# Tuning an antibody Fv against Lsr2

The starting design is an antibody Fv that sits against a mostly helical patch, rich in lysine and arginine, on the Lsr2 protein of Streptosporangium canum.

Target: MPPTGGGSMSAEPQAAELTIDQVKADLAETNPRWVIWRSTTGRWWADCPHLTPEEGKAGCIRMVYGDTVDRLKKRMDAQDARAQNARTRKAETW

Starting design: VH: QVQLQQSGPELVRPGVSVKISCKGSGYTFTNYAMHWVKQSHAESLEWIGVINPRNGDTNYNQKFKDKATMTVDISSSTAYLELARLTSEDSAIYYCARGLDNYTEIGYWGQGTLVTVSS VL: DIVMTQTPKFLLVSAGDKVTITCKASQSVNNLVTWYQQKPGQSPKLLIYYANDRHAGVPDRFTGSGYGTDFTFTISTVQAEDLAVYFCQQELQFPYTFGGGTKVEIK

The predicted pose of the binder on its target:
Amino acid sequence: MPPTGGGSMSAEPQAAELTIDQVKADLAETNPRWVIWRSTTGRWWADCPHLTPEEGKAGCIRMVYGDTVDRLKKRMDAQDARAQNARTRKAETW
Amino acid sequence: QVQLQQSGPELVRPGVSVKISCKGSGYTFTNYAMHWVKQSHAESLEWIGVINPRNGDTNYNQKFKDKATMTVDISSSTAYLELARLTSEDSAIYYCARGLDNYTEIGYWGQGTLVTVSS
Amino acid sequence: DIVMTQTPKFLLVSAGDKVTITCKASQSVNNLVTWYQQKPGQSPKLLIYYANDRHAGVPDRFTGSGYGTDFTFTISTVQAEDLAVYFCQQELQFPYTFGGGTKVEIK
């Protein structure tokens, strides 16, 4: 078997890297509070470095992960929804 | 393997206080929030609150704020629920439950502690 | 407080039937709904979180769907061991609130 069989993307490693970079770019646009990376085991991670103490008390989590991009985005969206709900409730109680 | 072992059943008279324990094992105790849930009957679950074991911060359901006190002892990996001045309406099964990732998704439940308040 | 209205309260079905349980939230909870199974004499067990994410080890006959206020939990082919009370729960905001439960019995 030619060596290209096991590394089918080796002639196009930029395509795999562009896929990762495109995922990061897409998520940065929709979820700008999050820093995203992919681990060597293929798991997607996101960290929210500016999570406030108030957001934490409202139940927001600083770091989430997912085995797929869709799972990761779902978890980031959940945290963003909790954070926005907490801000809305705070503004309404003033 | 995650385990939450609760203290045994309590049979008490009205006006007494009780303190239920929940020992967590098989995980790093301080990394996960501990929730408490009351089950009055088969179809009645009520969230009592949550405690962050790292710093003791709590969030209570307002309904239970004057009834329940949640604490932790990090050195023994144990969470506690104290129920004050019991009445017959406090008779229920009380569960501790660990968050799946942290504060969110209640994922792992203790076996429950039956509290029976009788005259 | 967000009210979770769960229907039906009771189902009597045959093995192999499809079971459908619904929860309606009094306001949007996005996808932040969790489904639990409580078998007789046991504590609740997590089945589904984030409306449709199956927890590890949960058979694929259990599914969930929904976003906003209307949520559905389905057992595609109910089995005898699925006899339980099922609960939904919202986790958008404190206090967390549960649906009133659905008792599923197998004839």
């Amino acid at each position: 078997m030619p060596p290209t069989g096991g590394g089918s993307m080796s002639a196009e490693p930029q395509a795999a890297e562009l896929t990762i970079d495109q995922v990061k770019a897409d998520l940065a646009e929709t979820n700008p509070r999050w820093v995203i990376w992919r681990s060597t085991t293929g798991r997607w991670w996101a960290d929210c470095p500016h999570l406030t103490p108030e957001e934490g008390k409202a139940g927001c989590i600083r770091m989430v992960y997912g085995d797929t991009v869709d799972r990761l985005k779902k978890r980031m969206d959940a945290q963003d929804a909790r954070a926005q709900n907490a801000r809305t409730r705070k503004a309404e109680t003033w | 393997q995650v385990q939450l072992q609760q203290s045994g059943p309590e049979l008490v008279r009205p006006g007494v206080s009780v303190k239920i324990s929940c020992k967590g094992s098989g995980y790093t105790f301080t990394n996960y929030a501990m929730h408490w849930v009351k089950q009055s009957h088969a179809e009645s679950l009520e969230w009592i609150g949550v405690i962050n074991p790292r710093n003791g911060d709590t969030n209570y359901n307002q309904k239970f704020k004057d009834k329940a006190t949640m604490t932790v002892d990090i050195s023994s990996s144990t969470a506690y629920l104290e129920l004050a001045r019991l009445t017959s309406e406090d008779s229920a099964i009380y569960y501790c439950a660990r968050g799946l990732d942290n504060y969110t998704e209640i994922g792992y439940w203790g076996q429950g502690t039956l509290v029976t308040v009788s005259s | 407080d967000i009210v979770m209205t769960q229907t039906p309260k009771f189902l009597l079905v045959s093995a192999g039937d499809k079971v459908t349980i619904t929860c309606k939230a009094s306001q949007s909870v996005n996808n932040l709904v969790t489904w639990y199974q409580q078998k007789p004499g046991q504590s609740p067990k997590l089945l589904i979180y984030y409306a449709n994410d199956r927890h590890a080890g949960v058979p694929d006959r259990f599914t969930g769907s929904g976003y906003g206020t209307d949520f559905t939990f389905t057992i595609s082919t109910v089995q005898a061991e699925d006899l339980a009370v099922y609960f939904c729960q919202q986790e958008l905001q404190f206090p967390y609130t549960f649906g009133g439960g659905t008792k599923v019995e197998i004839k």

Numbering runs sequentially along each chain. Binder residues are marked heavy or light, and unmarked residues belong to the target.

The light chain supplies most of the contacts. Light Y50, light N52 and light D53 meet the target helix between R71 and A78, while light L32 and light CDR-L3 cover it onward to R89. Light F94, heavy N59 and heavy N102 reach a second stretch, from K57 to I61. All structures and effects on binding here are computed, with no experimental test.

## Step 1. Light Y50F

Light Y50, in CDR-L2, rests against K74, R75 and A78. What does removing its hydroxyl do?

Prediction: The modelled interface improves, and this becomes the best design so far. Light F50 keeps K74 and R75 but leaves A78, and neighbouring light Y49 now leans on R71. The ring alone may fit better against the hydrocarbon stems of these basic side chains.

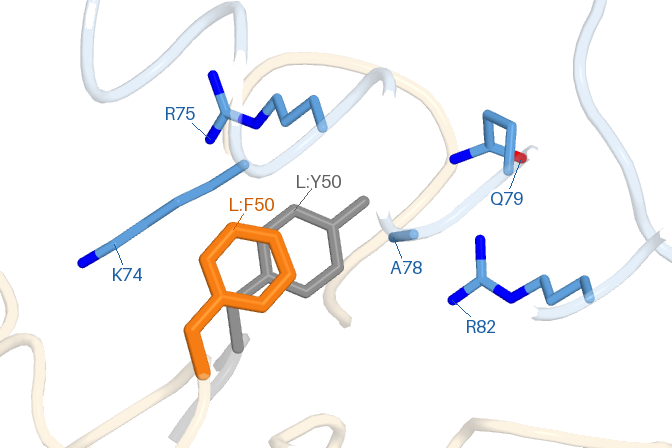
Light Y50F is shown with the old side chain in gray, the new one in orange, and target K74, R75 and A78 in blue. In every panel, a dashed line is a polar contact in that particular model; some don't hold up in repeat predictions, and the text doesn't count them.

## Step 2. Heavy N102I + light L32Y

Heavy N102, in CDR-H3, now has no consistent partner, while light L32, in CDR-L1, touches A78. How do isoleucine and tyrosine fare here?

Prediction: Predicted binding is far weaker, and the pair is dropped. No reliable bound arrangement emerges, so contacts cannot explain the result. Tyrosine might crowd the helix at A78, but neither substitution is tested alone.

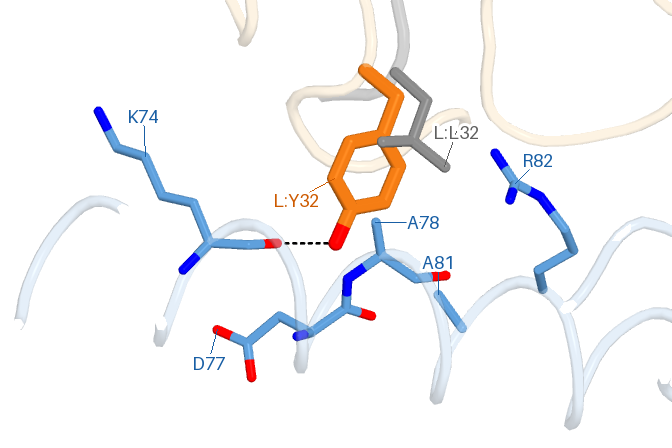
Light L32Y is shown with target A78, A81 and R82.

## Step 3. Light N30D + light N52Q

Light N30, in CDR-L1, grazes A81, and light N52, in CDR-L2, grazes K74. What follows from making the first acidic and the second longer?

Prediction: The predicted effect is negative, so neither is kept. Both new residues make the same faint contacts as before, leaving the cause unclear.

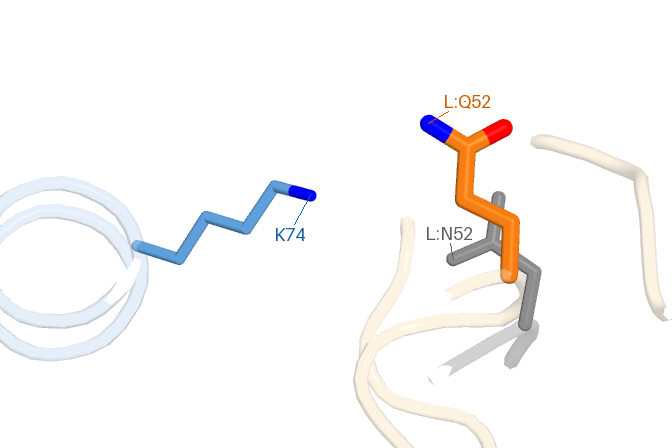
Light N52Q is shown with target K74.

## Step 4. Light L92V

Light L92, in CDR-L3, nestles among A81, R82 and N85. What happens with the shorter valine?

Prediction: The modelled interface deteriorates sharply, and leucine stays. Valine reaches only A81. Heavy T104 gains a hydrogen bond to R82, but heavy N59 loses its bond to the K57 backbone and light Y49 leaves R71. Leucine's extra length probably lets it span this part of the helix.

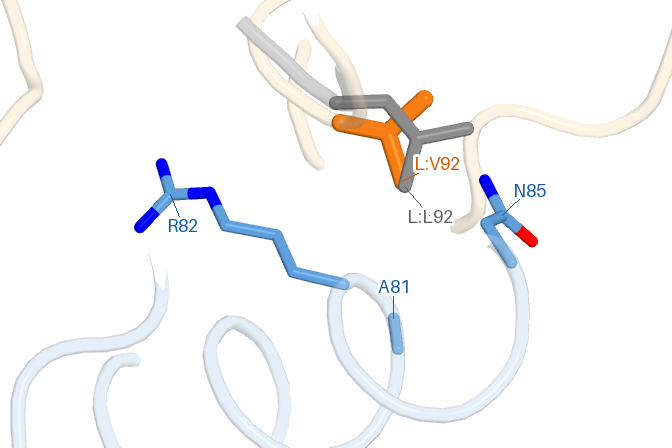
Light L92V is shown with target A81, R82 and N85.

## Step 5. Heavy N102W + light F50E

Heavy N102 lacks a lasting contact, and light F50 lies along K74 and R75. What comes of adding a ring at the first and trading one for an acid at the second?

Prediction: The pair is predicted to diminish binding and is set aside. Heavy W102 finds no stable partner, and light E50 replaces the ring's packing with a backbone hydrogen bond to K74. Light N30 settles against A81, but the salt bridge from heavy E105 to R75 disappears, as does the packing of light Y49 with R71 and light L92 with R82. Losing the ring is a plausible cause, though tryptophan may contribute.

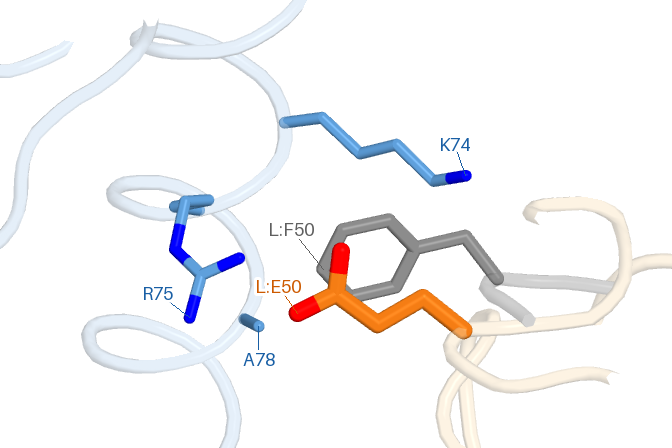
Light F50E is shown with target K74, R75 and A78.

## Step 6. Light E91W + light L92E

In CDR-L3, light E91 makes a backbone hydrogen bond to R82, and light L92 contacts A81, R82 and N85. How does the loop respond to tryptophan and glutamate?

Prediction: The predicted effect is strongly negative, and both are discarded. The Fv cannot be placed on the target with confidence. Added bulk, a relocated charge or the loss of leucine's nonpolar surface could each be responsible.

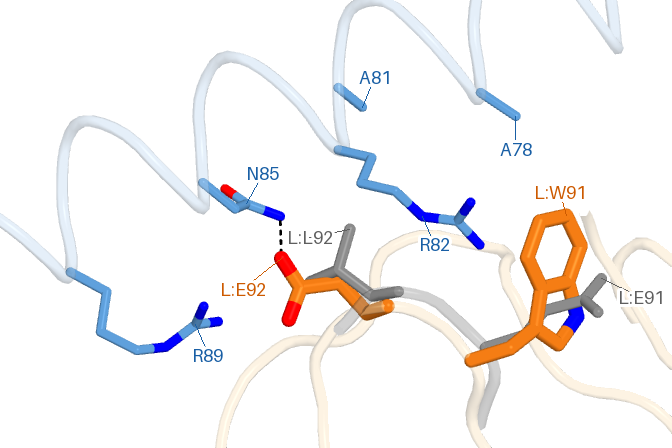
Light E91W + light L92E is shown with target A81, R82 and N85.

## Step 7. Light Y96S

Light Y96, also in CDR-L3, just brushes R82. What does shrinking it to serine do?

Prediction: Predicted binding is about the same, and the best design so far keeps tyrosine. Serine makes no regular contact. Heavy T104 gains a hydrogen bond to R82 while heavy E105 loses its salt bridge with R75, changes that may offset each other.

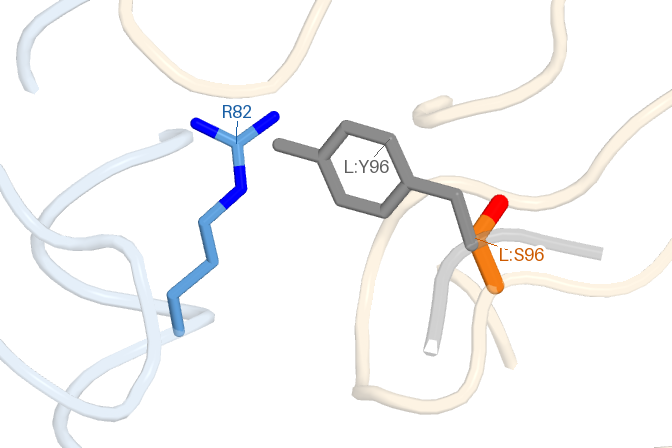
Light Y96S is shown with target R82.

## Step 8. Heavy N59E + heavy T104W

Heavy N59, in CDR-H2, hydrogen-bonds to the K57 backbone, and heavy T104, in CDR-H3, skims I61 and R82. What do an acid and a large ring bring?

Prediction: Predicted binding is weaker, so the pair is not carried forward. Heavy E59 forms a salt bridge with K57, and heavy W104 lies against G59 and I61. These contacts look attractive and do not explain the decline. Perhaps the lost backbone bond is worth more, or tryptophan is hard to accommodate.

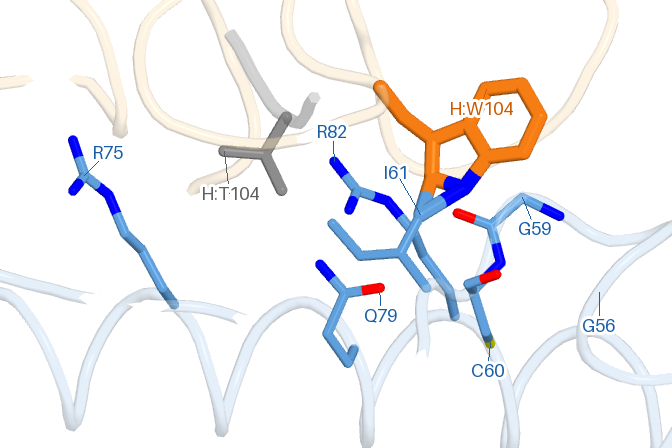
Heavy T104W is shown with target G59, I61 and R82.

## Step 9. Heavy Y32W + heavy D101N

Heavy Y32, in CDR-H1, grazes Y65, while heavy D101, in CDR-H3, presses against R75 and forms a salt bridge with it. What follows from enlarging the ring and neutralizing the acid?

Prediction: The pair is predicted to boost binding and joins light Y50F in the best design so far. Heavy W32 still only grazes Y65, and heavy N101 stays against R75 without the salt bridge. The contacts do not account for the gain, and neither substitution can be credited alone.

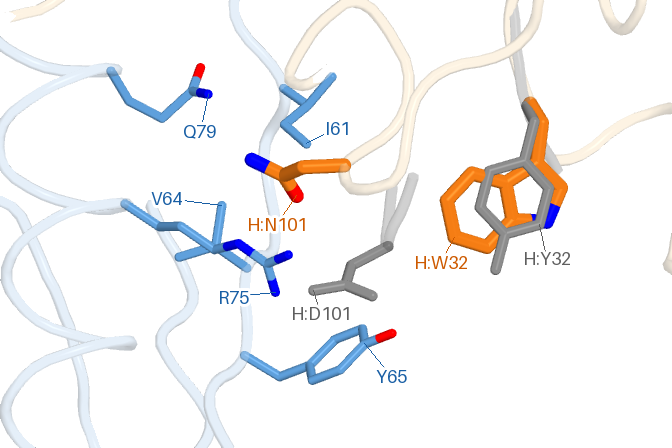
Heavy Y32W + heavy D101N is shown with target Y65 and R75, with the old binder laid onto the new pose.

## Step 10. Light F94Y

Light F94, in CDR-L3, covers A58 and G59. What does adding a hydroxyl do?

Prediction: The modelled interface deteriorates, and phenylalanine is retained. Tyrosine covers the same residues, but heavy Y103 loses its packing against G59. Alanine and glycine offer no polar side chain, so the hydroxyl may lack a partner and disturb nearby packing.

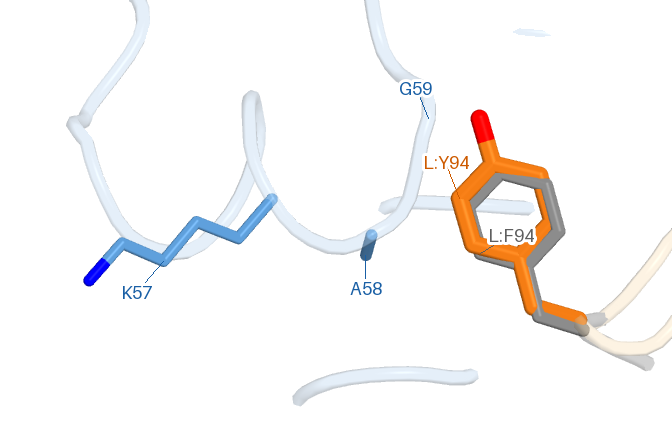
Light F94Y is shown with target K57, A58 and G59.

## Step 11. Light D53E

Light D53, in CDR-L2, lies against K74 in a salt bridge, close to the similarly charged D70. How does a longer acid fare?

Prediction: The predicted effect is negative, and aspartate stays. Glutamate bridges to both R71 and K74, but no longer packs against K74 and remains near D70. Its greater flexibility and looser fit may outweigh the added charge pairing.

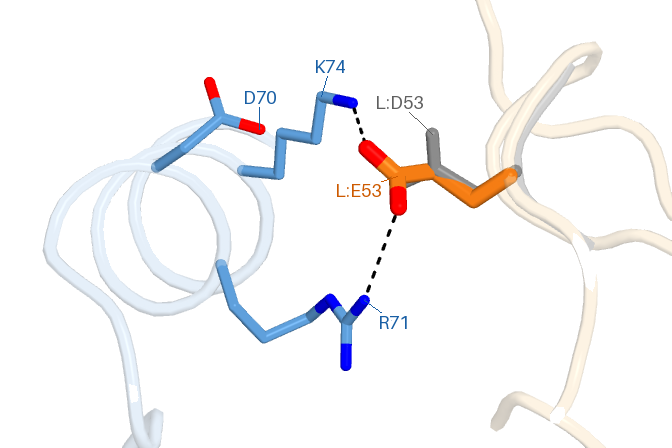
Light D53E is shown with target D70, R71 and K74.

## Step 12. Light L92V + light F94Y

Light L92 touches A81, R82 and N85, and light F94 touches A58 and G59. What happens when both change together?

Prediction: Predicted binding is much weaker, and the pair is rejected. There is no dependable pose from which to read contacts. The result agrees with steps 4 and 10, suggesting that neither substitution compensates for the other.

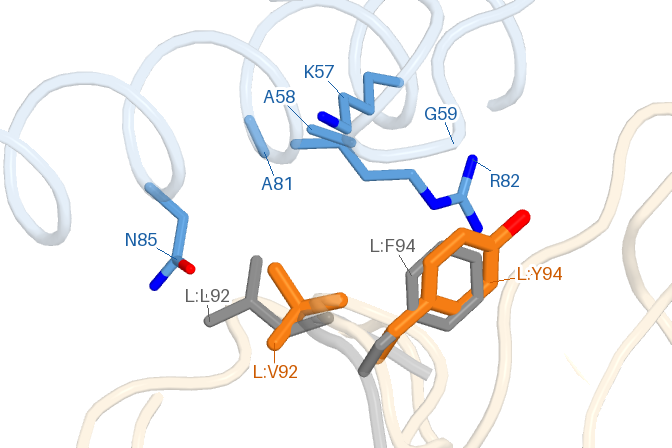
Light L92V + light F94Y is shown with target A58, G59, A81, R82 and N85.

## Step 13. Light N30Y

Light N30 makes only glancing contact with A81. What does an aromatic side chain do here?

Prediction: Tyrosine is predicted to diminish binding and is not kept. It packs against A81, so the contacts give no clear reason. Fuller contact at this edge of the site does not seem to help by itself.

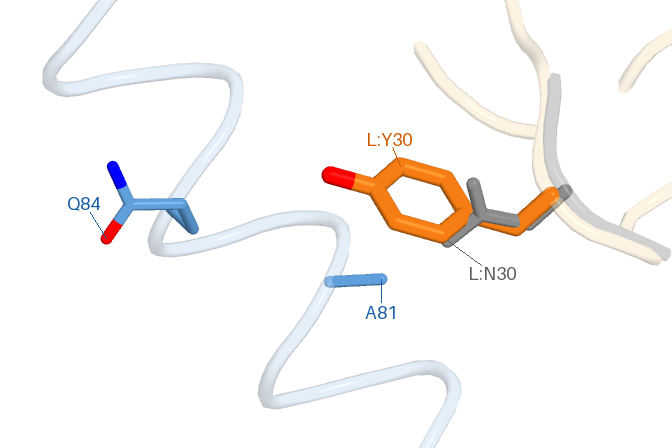
Light N30Y is shown with target A81 and Q84.

## Step 14. Light E91S

Light E91 hydrogen-bonds to R82 through its backbone. What happens when its side chain becomes small and neutral?

Prediction: The modelled interface deteriorates greatly, so glutamate remains. The backbone bond survives, heavy W32 settles onto Y65 and light F50 reaches A78, but light L92 loses R82. Glutamate may matter through its attraction to this basic helix or by shaping the loop that positions the leucine.

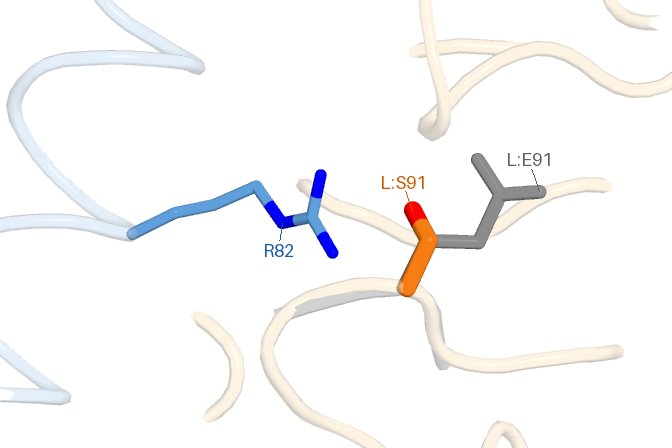
Light E91S is shown with target R82.

## Step 15. Heavy N52K

Heavy N52, in CDR-H2, has no persistent contact with the target. What is the effect of lysine here?

Prediction: The predicted effect is strongly negative, and asparagine stays. Lysine has no persistent contact either, so the cause is uncertain. Positive charge may repel the basic site from a distance, or the substitution may reshape the loop.

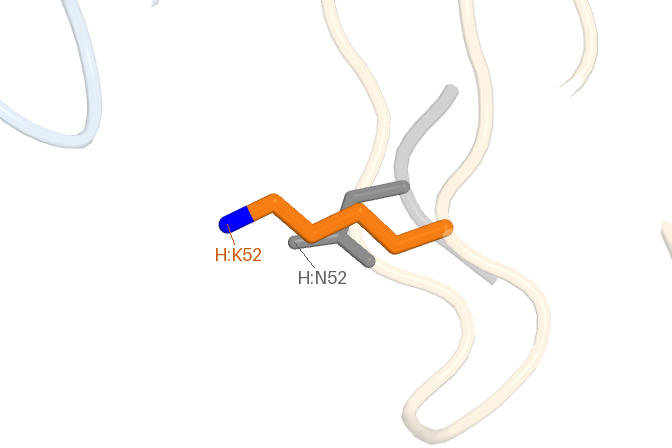
Heavy N52K is shown with no target residue close enough to draw.

## Step 16. Light F50Y + light L92V

Light F50 rests on K74 and R75, and light L92 on A81, R82 and N85. How does the original tyrosine fare alongside valine?

Prediction: Predicted binding is far weaker, and neither is adopted. Light Y50 regains A78, light D53 meets R71 and light Y96 hydrogen-bonds to R82, but light V92 again reaches only A81. Steps 1 and 4 suggest that both substitutions carry a cost, with valine's the larger.

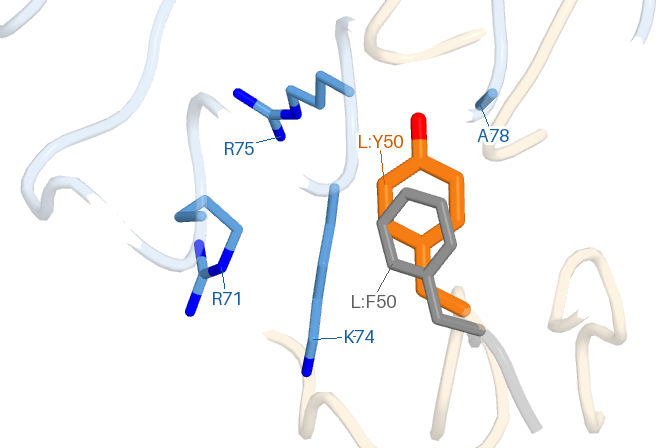
Light F50Y is shown with target R71, K74, R75 and A78.

## The resulting design

The best design overall carries light Y50F + heavy Y32W + heavy D101N. Its predicted binding is far stronger than that of the starting design, and its interface is modelled with moderate confidence.

Final design: VH: QVQLQQSGPELVRPGVSVKISCKGSGYTFTNWAMHWVKQSHAESLEWIGVINPRNGDTNYNQKFKDKATMTVDISSSTAYLELARLTSEDSAIYYCARGLNNYTEIGYWGQGTLVTVSS VL: DIVMTQTPKFLLVSAGDKVTITCKASQSVNNLVTWYQQKPGQSPKLLIYFANDRHAGVPDRFTGSGYGTDFTFTISTVQAEDLAVYFCQQELQFPYTFGGGTKVEIK

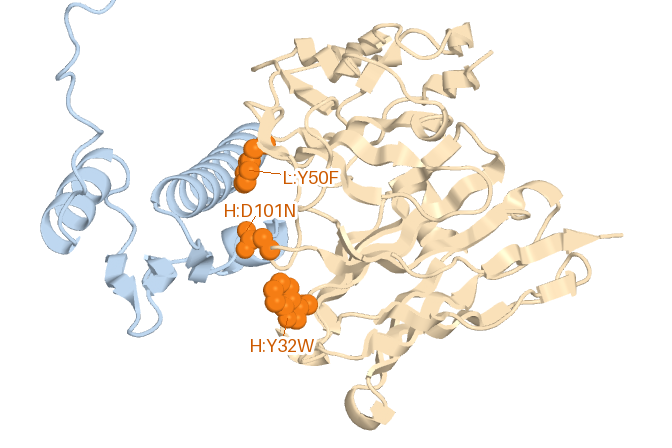
The whole final complex is shown with the target in pale blue, the binder in pale orange, and the side chains that differ from the start as orange spheres.

## What this target wants from a binder

The predictions favor nonpolar packing along the basic helix: phenylalanine at light 50 against K74 and R75, and especially leucine at light 92 across A81, R82 and N85. They also favor phenylalanine at light 94 over A58 and G59, aspartate at light 53 beside K74, and glutamate at light 91 by R82. Tryptophan at heavy 32 and asparagine at heavy 101 are favored as a pair.

Other contacts support the modelled interface, though their individual worth is untested. Light L32 meets A78 and R82, light Y49 holds R71, and light Q93 reaches N85 and R89. Heavy N59 bonds to the K57 backbone, while heavy CDR-H3 covers G59, I61 and R82 and pairs heavy E105 with R75.

The predictions argue against shortening light 92, adding a hydroxyl at light 50 or light 94, replacing light E91 with serine, lengthening light D53, or placing tyrosine at light 30 or lysine at heavy 52. An extra salt bridge or a larger ring is no assurance of stronger predicted binding, and preserving the packing of light L92 against R82 appears to matter more.